# Side-chain chemistry at the interface of a minibinder and a bacterial nucleotidyltransferase

A surface that mixes opposite charges with aromatic and aliphatic groups poses a difficult chemical problem: a binder must cover the nonpolar patches while finding partners for the polar groups it strips of water. The site considered here, on a bacterial nucleotidyltransferase family protein, presents such a mixture across helices, strands and loops.

Target sequence: MTQRLRHLACSSAWFSAALAAVRDLGLSSWCIGAGAVRNLVWDALHGYETPSQLADVDVAYFDASDLAPETEADLQRRLHGAMPGIAWEVTNQASVHRWFEAYFGHAVEPLASLRDGVGSWPEYATAVGLCLHRDDTIEVIAPHGLDDLFDCVVRRNPARVSMATYRLRVAQKNYPARWPRVTVVHG

Starting minibinder, 92 residues: SENDIVRKYLKKMEEALKKGDVKKAKKILVEMLKAMKNFKYIDKSTRVEIAKVLRKIGFPKEIIQLLLFTIENLNGYKNLFSELISILSQYL

Folding the sequences together gives this model.
Amino acid sequence: MTQRLRHLACSSAWFSAALAAVRDLGLSSWCIGAGAVRNLVWDALHGYETPSQLADVDVAYFDASDLAPETEADLQRRLHGAMPGIAWEVTNQASVHRWFEAYFGHAVEPLASLRDGVGSWPEYATAVGLCLHRDDTIEVIAPHGLDDLFDCVVRRNPARVSMATYRLRVAQKNYPARWPRVTVVHG
Amino acid sequence: SENDIVRKYLKKMEEALKKGDVKKAKKILVEMLKAMKNFKYIDKSTRVEIAKVLRKIGFPKEIIQLLLFTIENLNGYKNLFSELISILSQYL
């Protein structure tokens, strides 16, 4: 499945361009993940040739030495300058604990790495990230594996998301309306 | 910018809350949601500030989360103002 995901990313003109743009930021630990990766795979599994709409493209990085929100904002502006048609959202995974409780209603411990950040994402199918290295190799970051992603299963990650929050999220997303093969595990 | 417009409303809401005027803060909130009618993107730091102010007003965390999920997907709604008001209606 890892090789299949790399192939899909290389075969997508917009996703390949997005990876290259993020690589040019010069971050040492980063990925494009979540909804962008989900759309890439589920569009392919459904034979869709036109990329499904994304509200944003999530860029995750990890830098414990610089937690300033201004650094995130600057990186996001640089990406918007490079590819203005994309709604970039840049998040330092090292700073998540500083705003998580305000946003989600419960506190979390500081993350220790990019991989821990990806592993904490609310649904296993979207807890996946891709990084493009200088030598053009694509690294897949999938702490929970790729089974739910390729099996079209939406399943809660209890590490970060309560059942109440998950139910609200899946109701709003309505994944099966766009991707009929998707099964949502409600609990 | 859209973020600056939202932050300006949030500041006015916080000023009302410092005076204990929750009713005025809720009125300003409705004005903010109306102003957001055609917005395309609100960044994470601004969404975090929305969450903080709504908690100070006294909205339940589940209602705040649903509003934030709606704001995360602004392009997904034909009538954004109506959707946002629907989420908050019992608490306004």

The binder meets the target mainly through its third and fourth helices and their flanking residues. Each step makes one or more substitutions in the current lead, the best design so far, and compares the variant with it. All structures and outcomes are model predictions, untested by experiment.

## 1. N73D

Binder N73 lies in a loop, against target A55. Compared with the starting design, N73D is predicted to bind more loosely and is set aside. The model cannot place the variant reliably, so no contacts explain the loss.

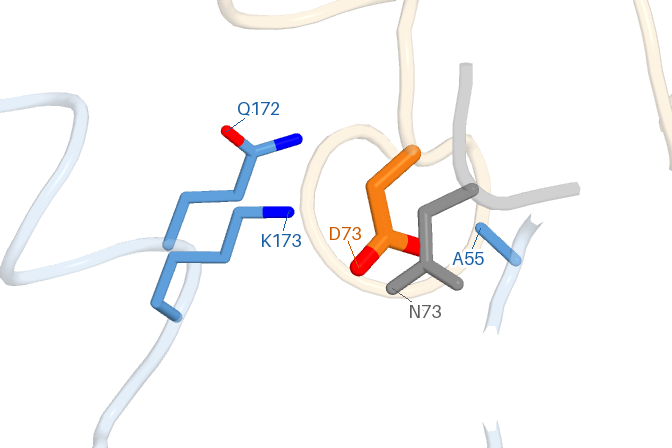
N73D near target A55, Q172 and K173, with the old side chain gray, the new one orange and the target's residues blue. Each close-up shows one of several predicted models, with close polar atoms joined by dashes; the text goes by what most predictions agree on, which may be fewer bonds.

## 2. V48A+F69I

Binder V48, in helix 3, rests on target W99 and Y103, while F69, in helix 4, covers target T165 and R169. By the model's reckoning, V48A+F69I is a far weaker binder than the current lead. No dependable pose emerges. Shrinking both side chains plausibly removes nonpolar contact from both helices, although their shares cannot be separated.

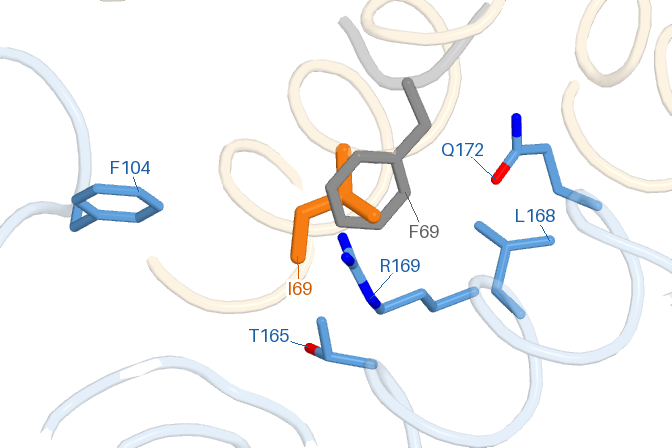
F69I with target F104, T165, L168, R169 and Q172.

## 3. R55A

From helix 3, binder R55 hydrogen-bonds to the backbone of target E101 and A102. Versus the current lead, R55A is probably the weaker binder. Its position on the target is uncertain, but alanine has no side-chain donor and presumably leaves those backbone carbonyls without their partner.

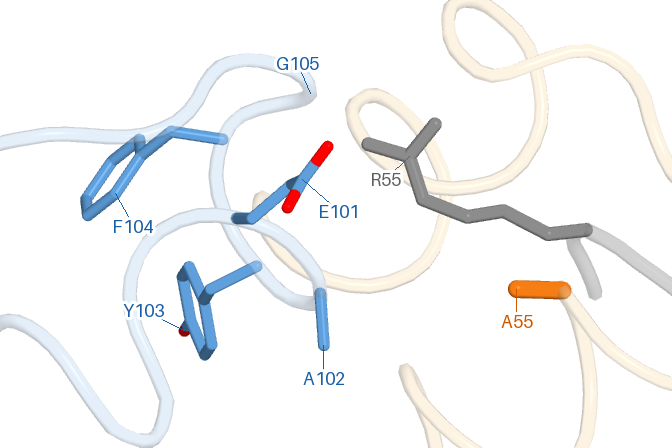
R55A beside target residues E101 to G105.

## 4. K44I

Binder K44, in helix 3, forms a salt bridge with target E72, hydrogen-bonds to target T91 and lies along target W99. When K44I is applied, predicted binding weakens sharply, and the model finds no convincing arrangement. Lysine seems suited here because it combines a hydrocarbon stem with a charged tip, whereas isoleucine offers only hydrocarbon.

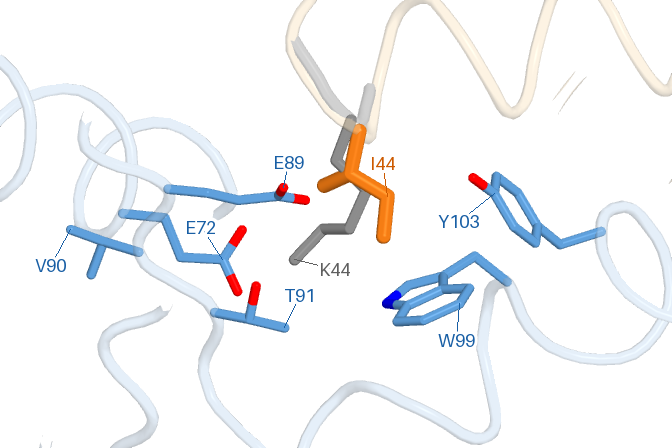
K44I among target E72, E89, V90, T91, W99 and Y103.

## 5. D43Y+L66Y

The binder's loop residue D43 grazes target Q76, and L66, in helix 4, contacts target L168. It would seem that D43Y+L66Y leaves predicted affinity about where it was, so the lead stands. Y43 settles against Q76, Y66 keeps the L168 contact and binder K44 presses on target T91, but binder Y77 loses its hydrogen bond to target Q172. The gains and losses may cancel, or all may matter little.

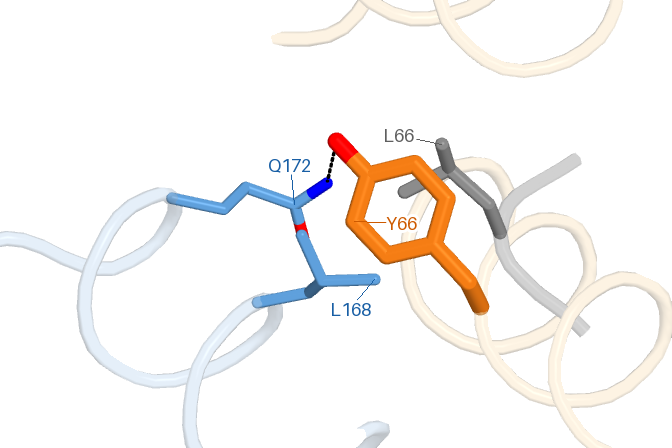
L66Y next to target L168 and Q172.

## 6. L66A+L68A

In helix 4, binder L66 meets target L168 and binder L68 meets target Y103. Compared with the current lead, L66A+L68A produces much looser predicted binding, with no trustworthy pose. Stripping back both leucines probably costs hydrophobic burial, but neither can be blamed individually.

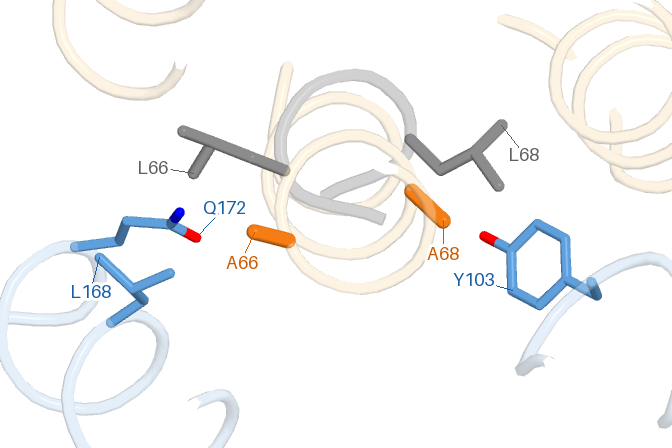
L66A+L68A with target Y103, L168 and Q172.

## 7. K61E+Y77N

Binder K61, in helix 4, only brushes target G105, and Y77, in helix 5, hydrogen-bonds to target Q172. By the model's reckoning, K61E+Y77N is a far stronger binder, and it becomes the current lead.

The new residues do little directly: E61 skims target F104 and G105, and N77 has no persistent partner. Elsewhere, binder Y41 gains contact with target D56. Binder R55 and Q65 now hydrogen-bond to the target's Y103 backbone, R55 giving up its bond to E101 and Q65 its bonds to F104 and T165. The binder may have reseated more favorably, perhaps helped by its reduced positive charge, but the contacts do not show which substitution is responsible.

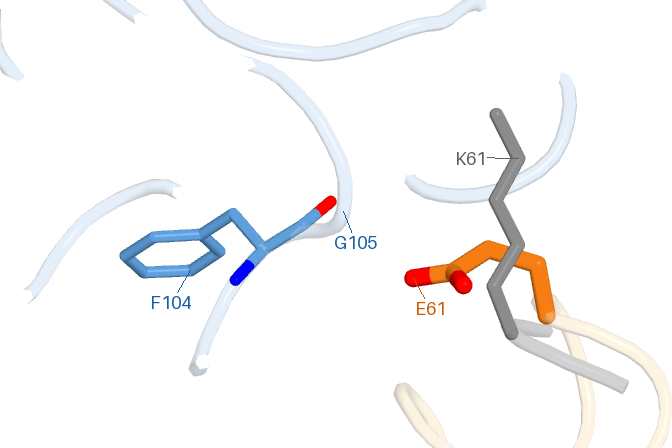
K61E near target F104 and G105.

## 8. N73K

In the current lead, binder N73 hydrogen-bonds to target K173. Versus this lead, N73K is probably the weaker binder and is dropped. The new lysine sits close to K173, suggesting that repulsion replaces the hydrogen bond. Binder Y41 also loses contact with target D56.

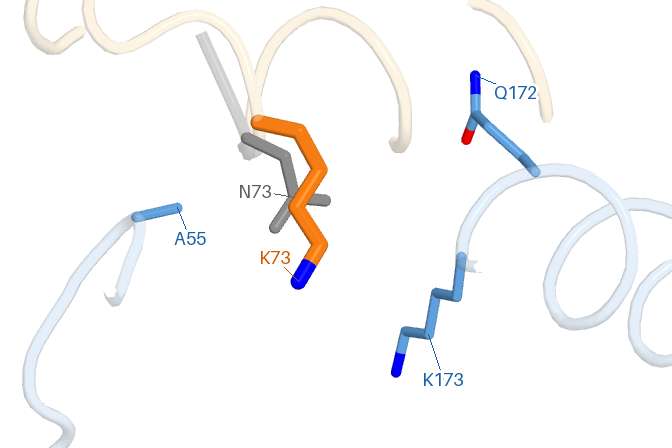
N73K with target A55, Q172 and K173.

## 9. N73Q

N73Q lengthens the binder's amide partner for target K173 by one methylene. When it is applied, binding should persist essentially unchanged, and N73 stays. Glutamine leans against K173 without the hydrogen bond, which suggests that this bond is dispensable.

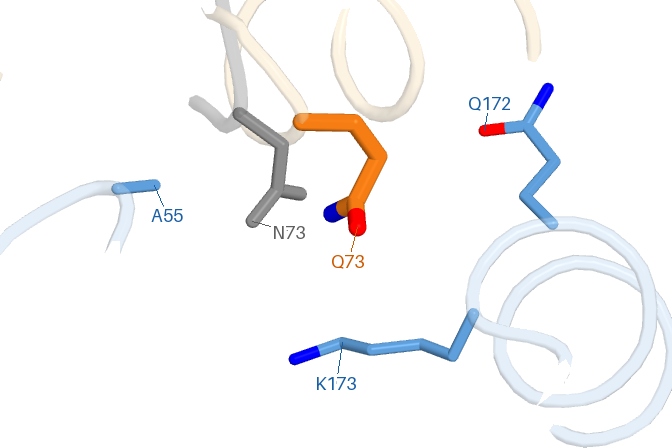
N73Q with target A55, Q172 and K173.

## 10. R47K+E72L

Binder R47, in helix 3, forms a salt bridge with target E89 and both contacts and hydrogen-bonds to target Y103. The binder's E72, in helix 4, also hydrogen-bonds to that tyrosine. It would seem that R47K+E72L leaves predicted affinity far lower.

K47 retains the salt bridge and L72 touches Y103, but neither hydrogen-bonds to it. Binder Y41 trades target D56 and E89 for target H80, and binder N73 loses its bond to target K173. The likely cost is a disrupted polar network around Y103, which cannot be assigned to either substitution alone.

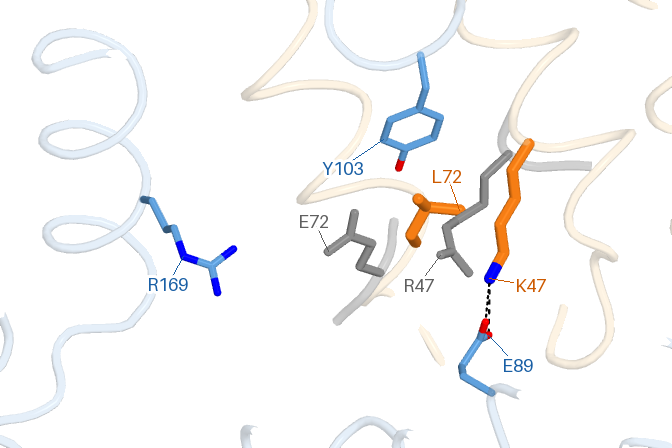
R47K+E72L with target E89, Y103 and R169.

## 11. F69E+N75P

Binder F69 now spans target R169, Q172 and K173, while N75, in helix 5, lightly touches target Q53 and L54. Compared with the current lead, F69E+N75P is computed to bind more loosely. E69 lies against R169 and forms a salt bridge with it but loses Q172 and K173, and P75 makes no lasting contact. The ion pair may not repay the lost coverage, and proline may also disturb the helix.

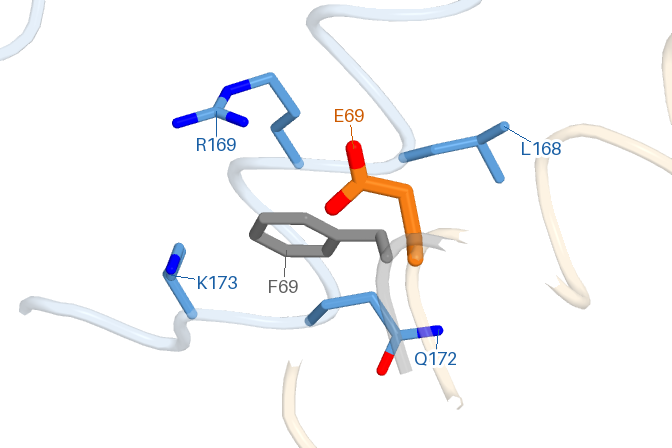
F69E facing target L168, R169, Q172 and K173.

## 12. R55N

Binder R55 hydrogen-bonds to the backbone of target A102 and Y103. By the model's reckoning, R55N is a much weaker binder than the current lead. Asparagine keeps only the bond to A102. Together with R55A, this suggests that the position needs arginine's reach and multiple donors, and perhaps its charge, since carbonyls at the end of a helix attract cations.

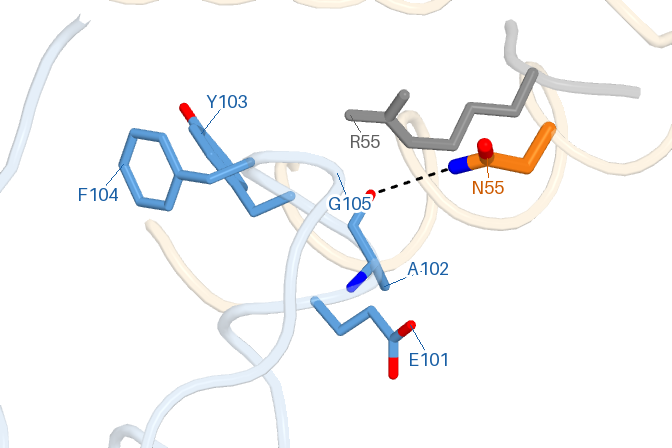
R55N beside target residues E101 to G105.

## 13. E62D+L66Y

In helix 4, binder E62 makes marginal contact with target L168, as L66 now does with target L168 and Q172. Versus the current lead, E62D+L66Y is probably an equally good binder and is not adopted. D62 falls away from the target, while Y66 lies more fully on both residues. As in step 5, added bulk at position 66 brings no evident net gain.

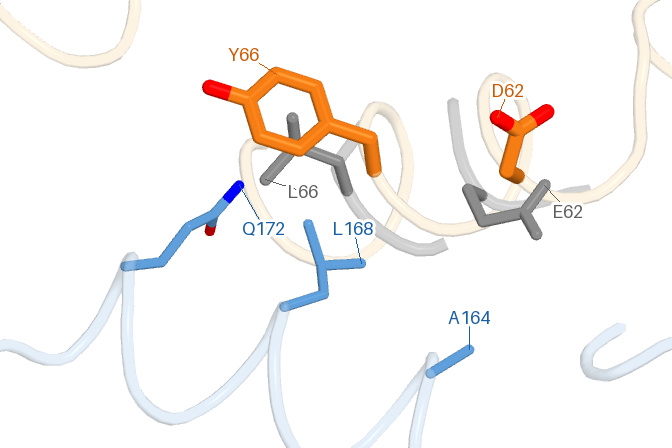
E62D+L66Y near target A164, L168 and Q172.

## 14. L66F+F69Y

Binder L66 sits at the fringe of target L168 and Q172, and F69 covers target R169, Q172 and K173. When L66F+F69Y is applied, binding should remain much the same, leaving the lead in place. F66 engages L168 and Q172, while Y69 keeps R169 and Q172 but releases K173. This face apparently accommodates other aromatic rings without rewarding them.

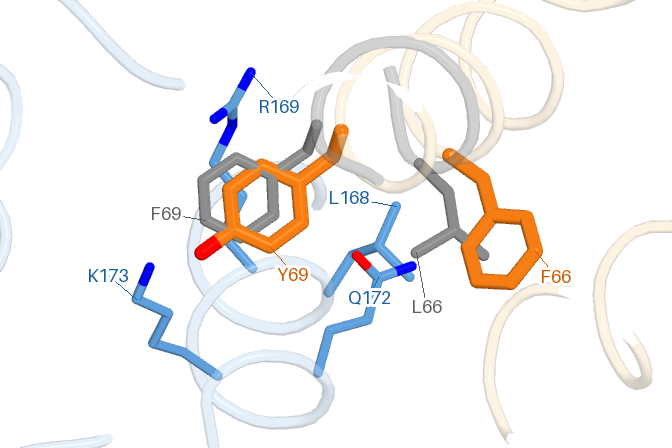
L66F+F69Y with target L168, R169, Q172 and K173.

## 15. L80V

Binder L80, in helix 5, rests against target Q172. It would seem that L80V leaves predicted affinity unchanged, and leucine is retained. The shorter valine scarcely reaches Q172, so this contact probably contributes little.

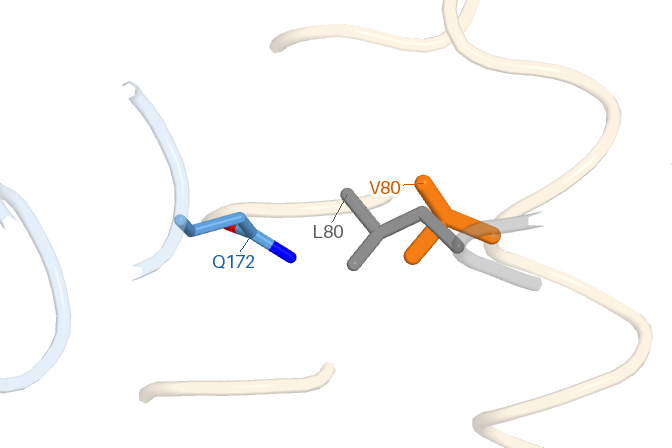
L80V beside target Q172.

## 16. N73D

The substitution of step 1 recurs in a lead whose N73 hydrogen-bonds to target K173. Here N73D produces tighter predicted binding and is carried forward. D73 lies against target A55, binder L66 regains firm contact with target L168, and binder T70 loses a hydrogen bond to target Q172.

A negative charge near K173 would fit the poor result with lysine and the neutral one with glutamine, but no salt bridge appears, so this remains conjecture. Given step 1, any benefit seems to depend on the background supplied by K61E+Y77N.

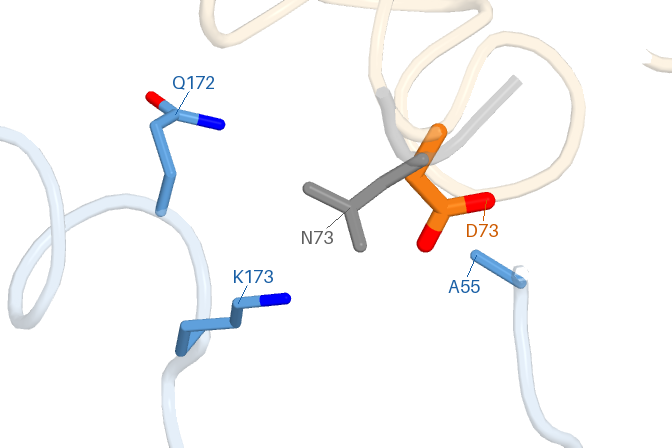
N73D with target A55, Q172 and K173.

## 17. L66S+F69L

Binder L66 contacts target L168, and F69 lies across target R169, Q172 and K173. By the model's reckoning, L66S+F69L is a stronger binder, and it becomes the current lead. S66 makes a backbone hydrogen bond with Q172, L69 covers L168, R169 and Q172, and binder T70 recovers its bond to Q172. The smaller pair may let helix 4 fit more snugly, with L69 taking over the L168 contact, though neither substitution is tested alone.

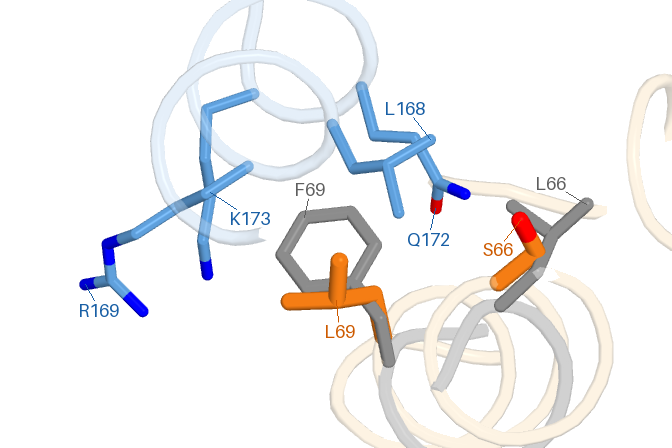
L66S+F69L with target L168, R169, Q172 and K173.

## 18. L69E

Binder L69 rests on target L168, R169 and Q172. Versus the current lead, L69E is probably much the weaker binder and is discarded. Glutamate keeps contact with R169 and forms a salt bridge to it, but abandons L168 and Q172, while binder R55 no longer lies against target A102. This single substitution supports the reading of step 11: nonpolar coverage here appears to be worth more than an ion pair.

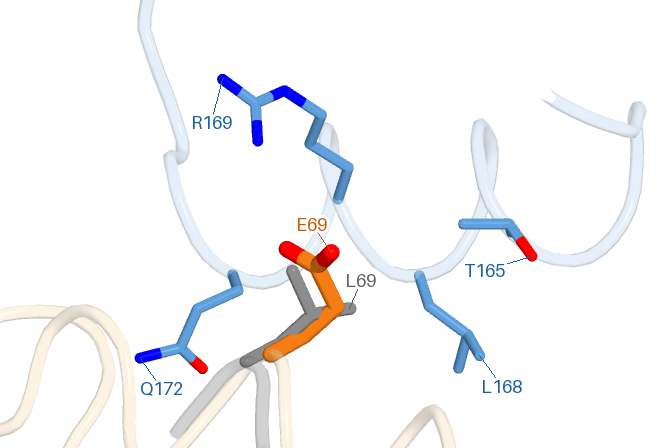
L69E with target T165, L168, R169 and Q172.

## What the predictions favor

The best design is that of step 17, carrying K61E+L66S+F69L+N73D+Y77N. It is predicted to bind far more strongly than the starting design, through a confidently modelled interface.

Final sequence: SENDIVRKYLKKMEEALKKGDVKKAKKILVEMLKAMKNFKYIDKSTRVEIAKVLRKIGFPEEIIQSLLLTIEDLNGNKNLFSELISILSQYL

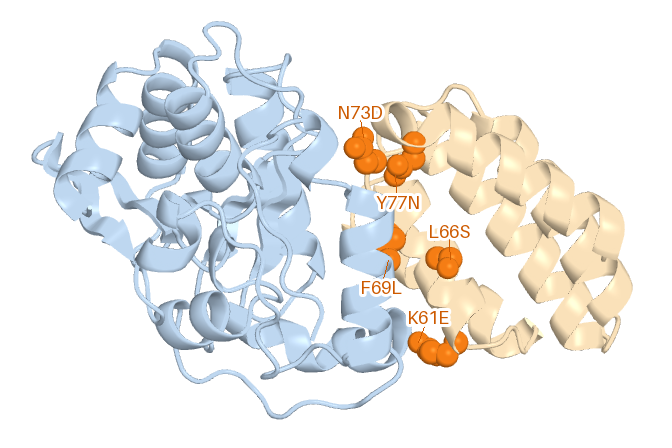
The final complex, with the target pale blue, the binder pale orange and the side chains that differ from the start as orange spheres.

On helix 3, the predictions favor long, cationic side chains: binder K44 for target E72, T91 and W99, and R55 for the target backbone at A102 and Y103. Target Y103 appears to want both nonpolar neighbors, binder V48 and L68, and hydrogen-bonding partners, binder R47 and E72, although these are tested only in paired substitutions. R47 and the unvaried binder Y41 also engage target E89.

On helix 4, the model prefers a hydrophobic residue at position 69 to cover target L168, R169 and Q172, the best combination being L69 with a small S66. Binder E61 with N77 gives a large predicted gain, and in that background aspartate is favored at position 73. Extra bulk at 66 brings no evident advantage, and position 80 tolerates valine.

The predictions argue against shortening R55, replacing K44 with isoleucine, trimming the nonpolar contacts to alanine, placing a positive charge beside target K173, or giving up hydrophobic coverage at position 69 for a salt bridge.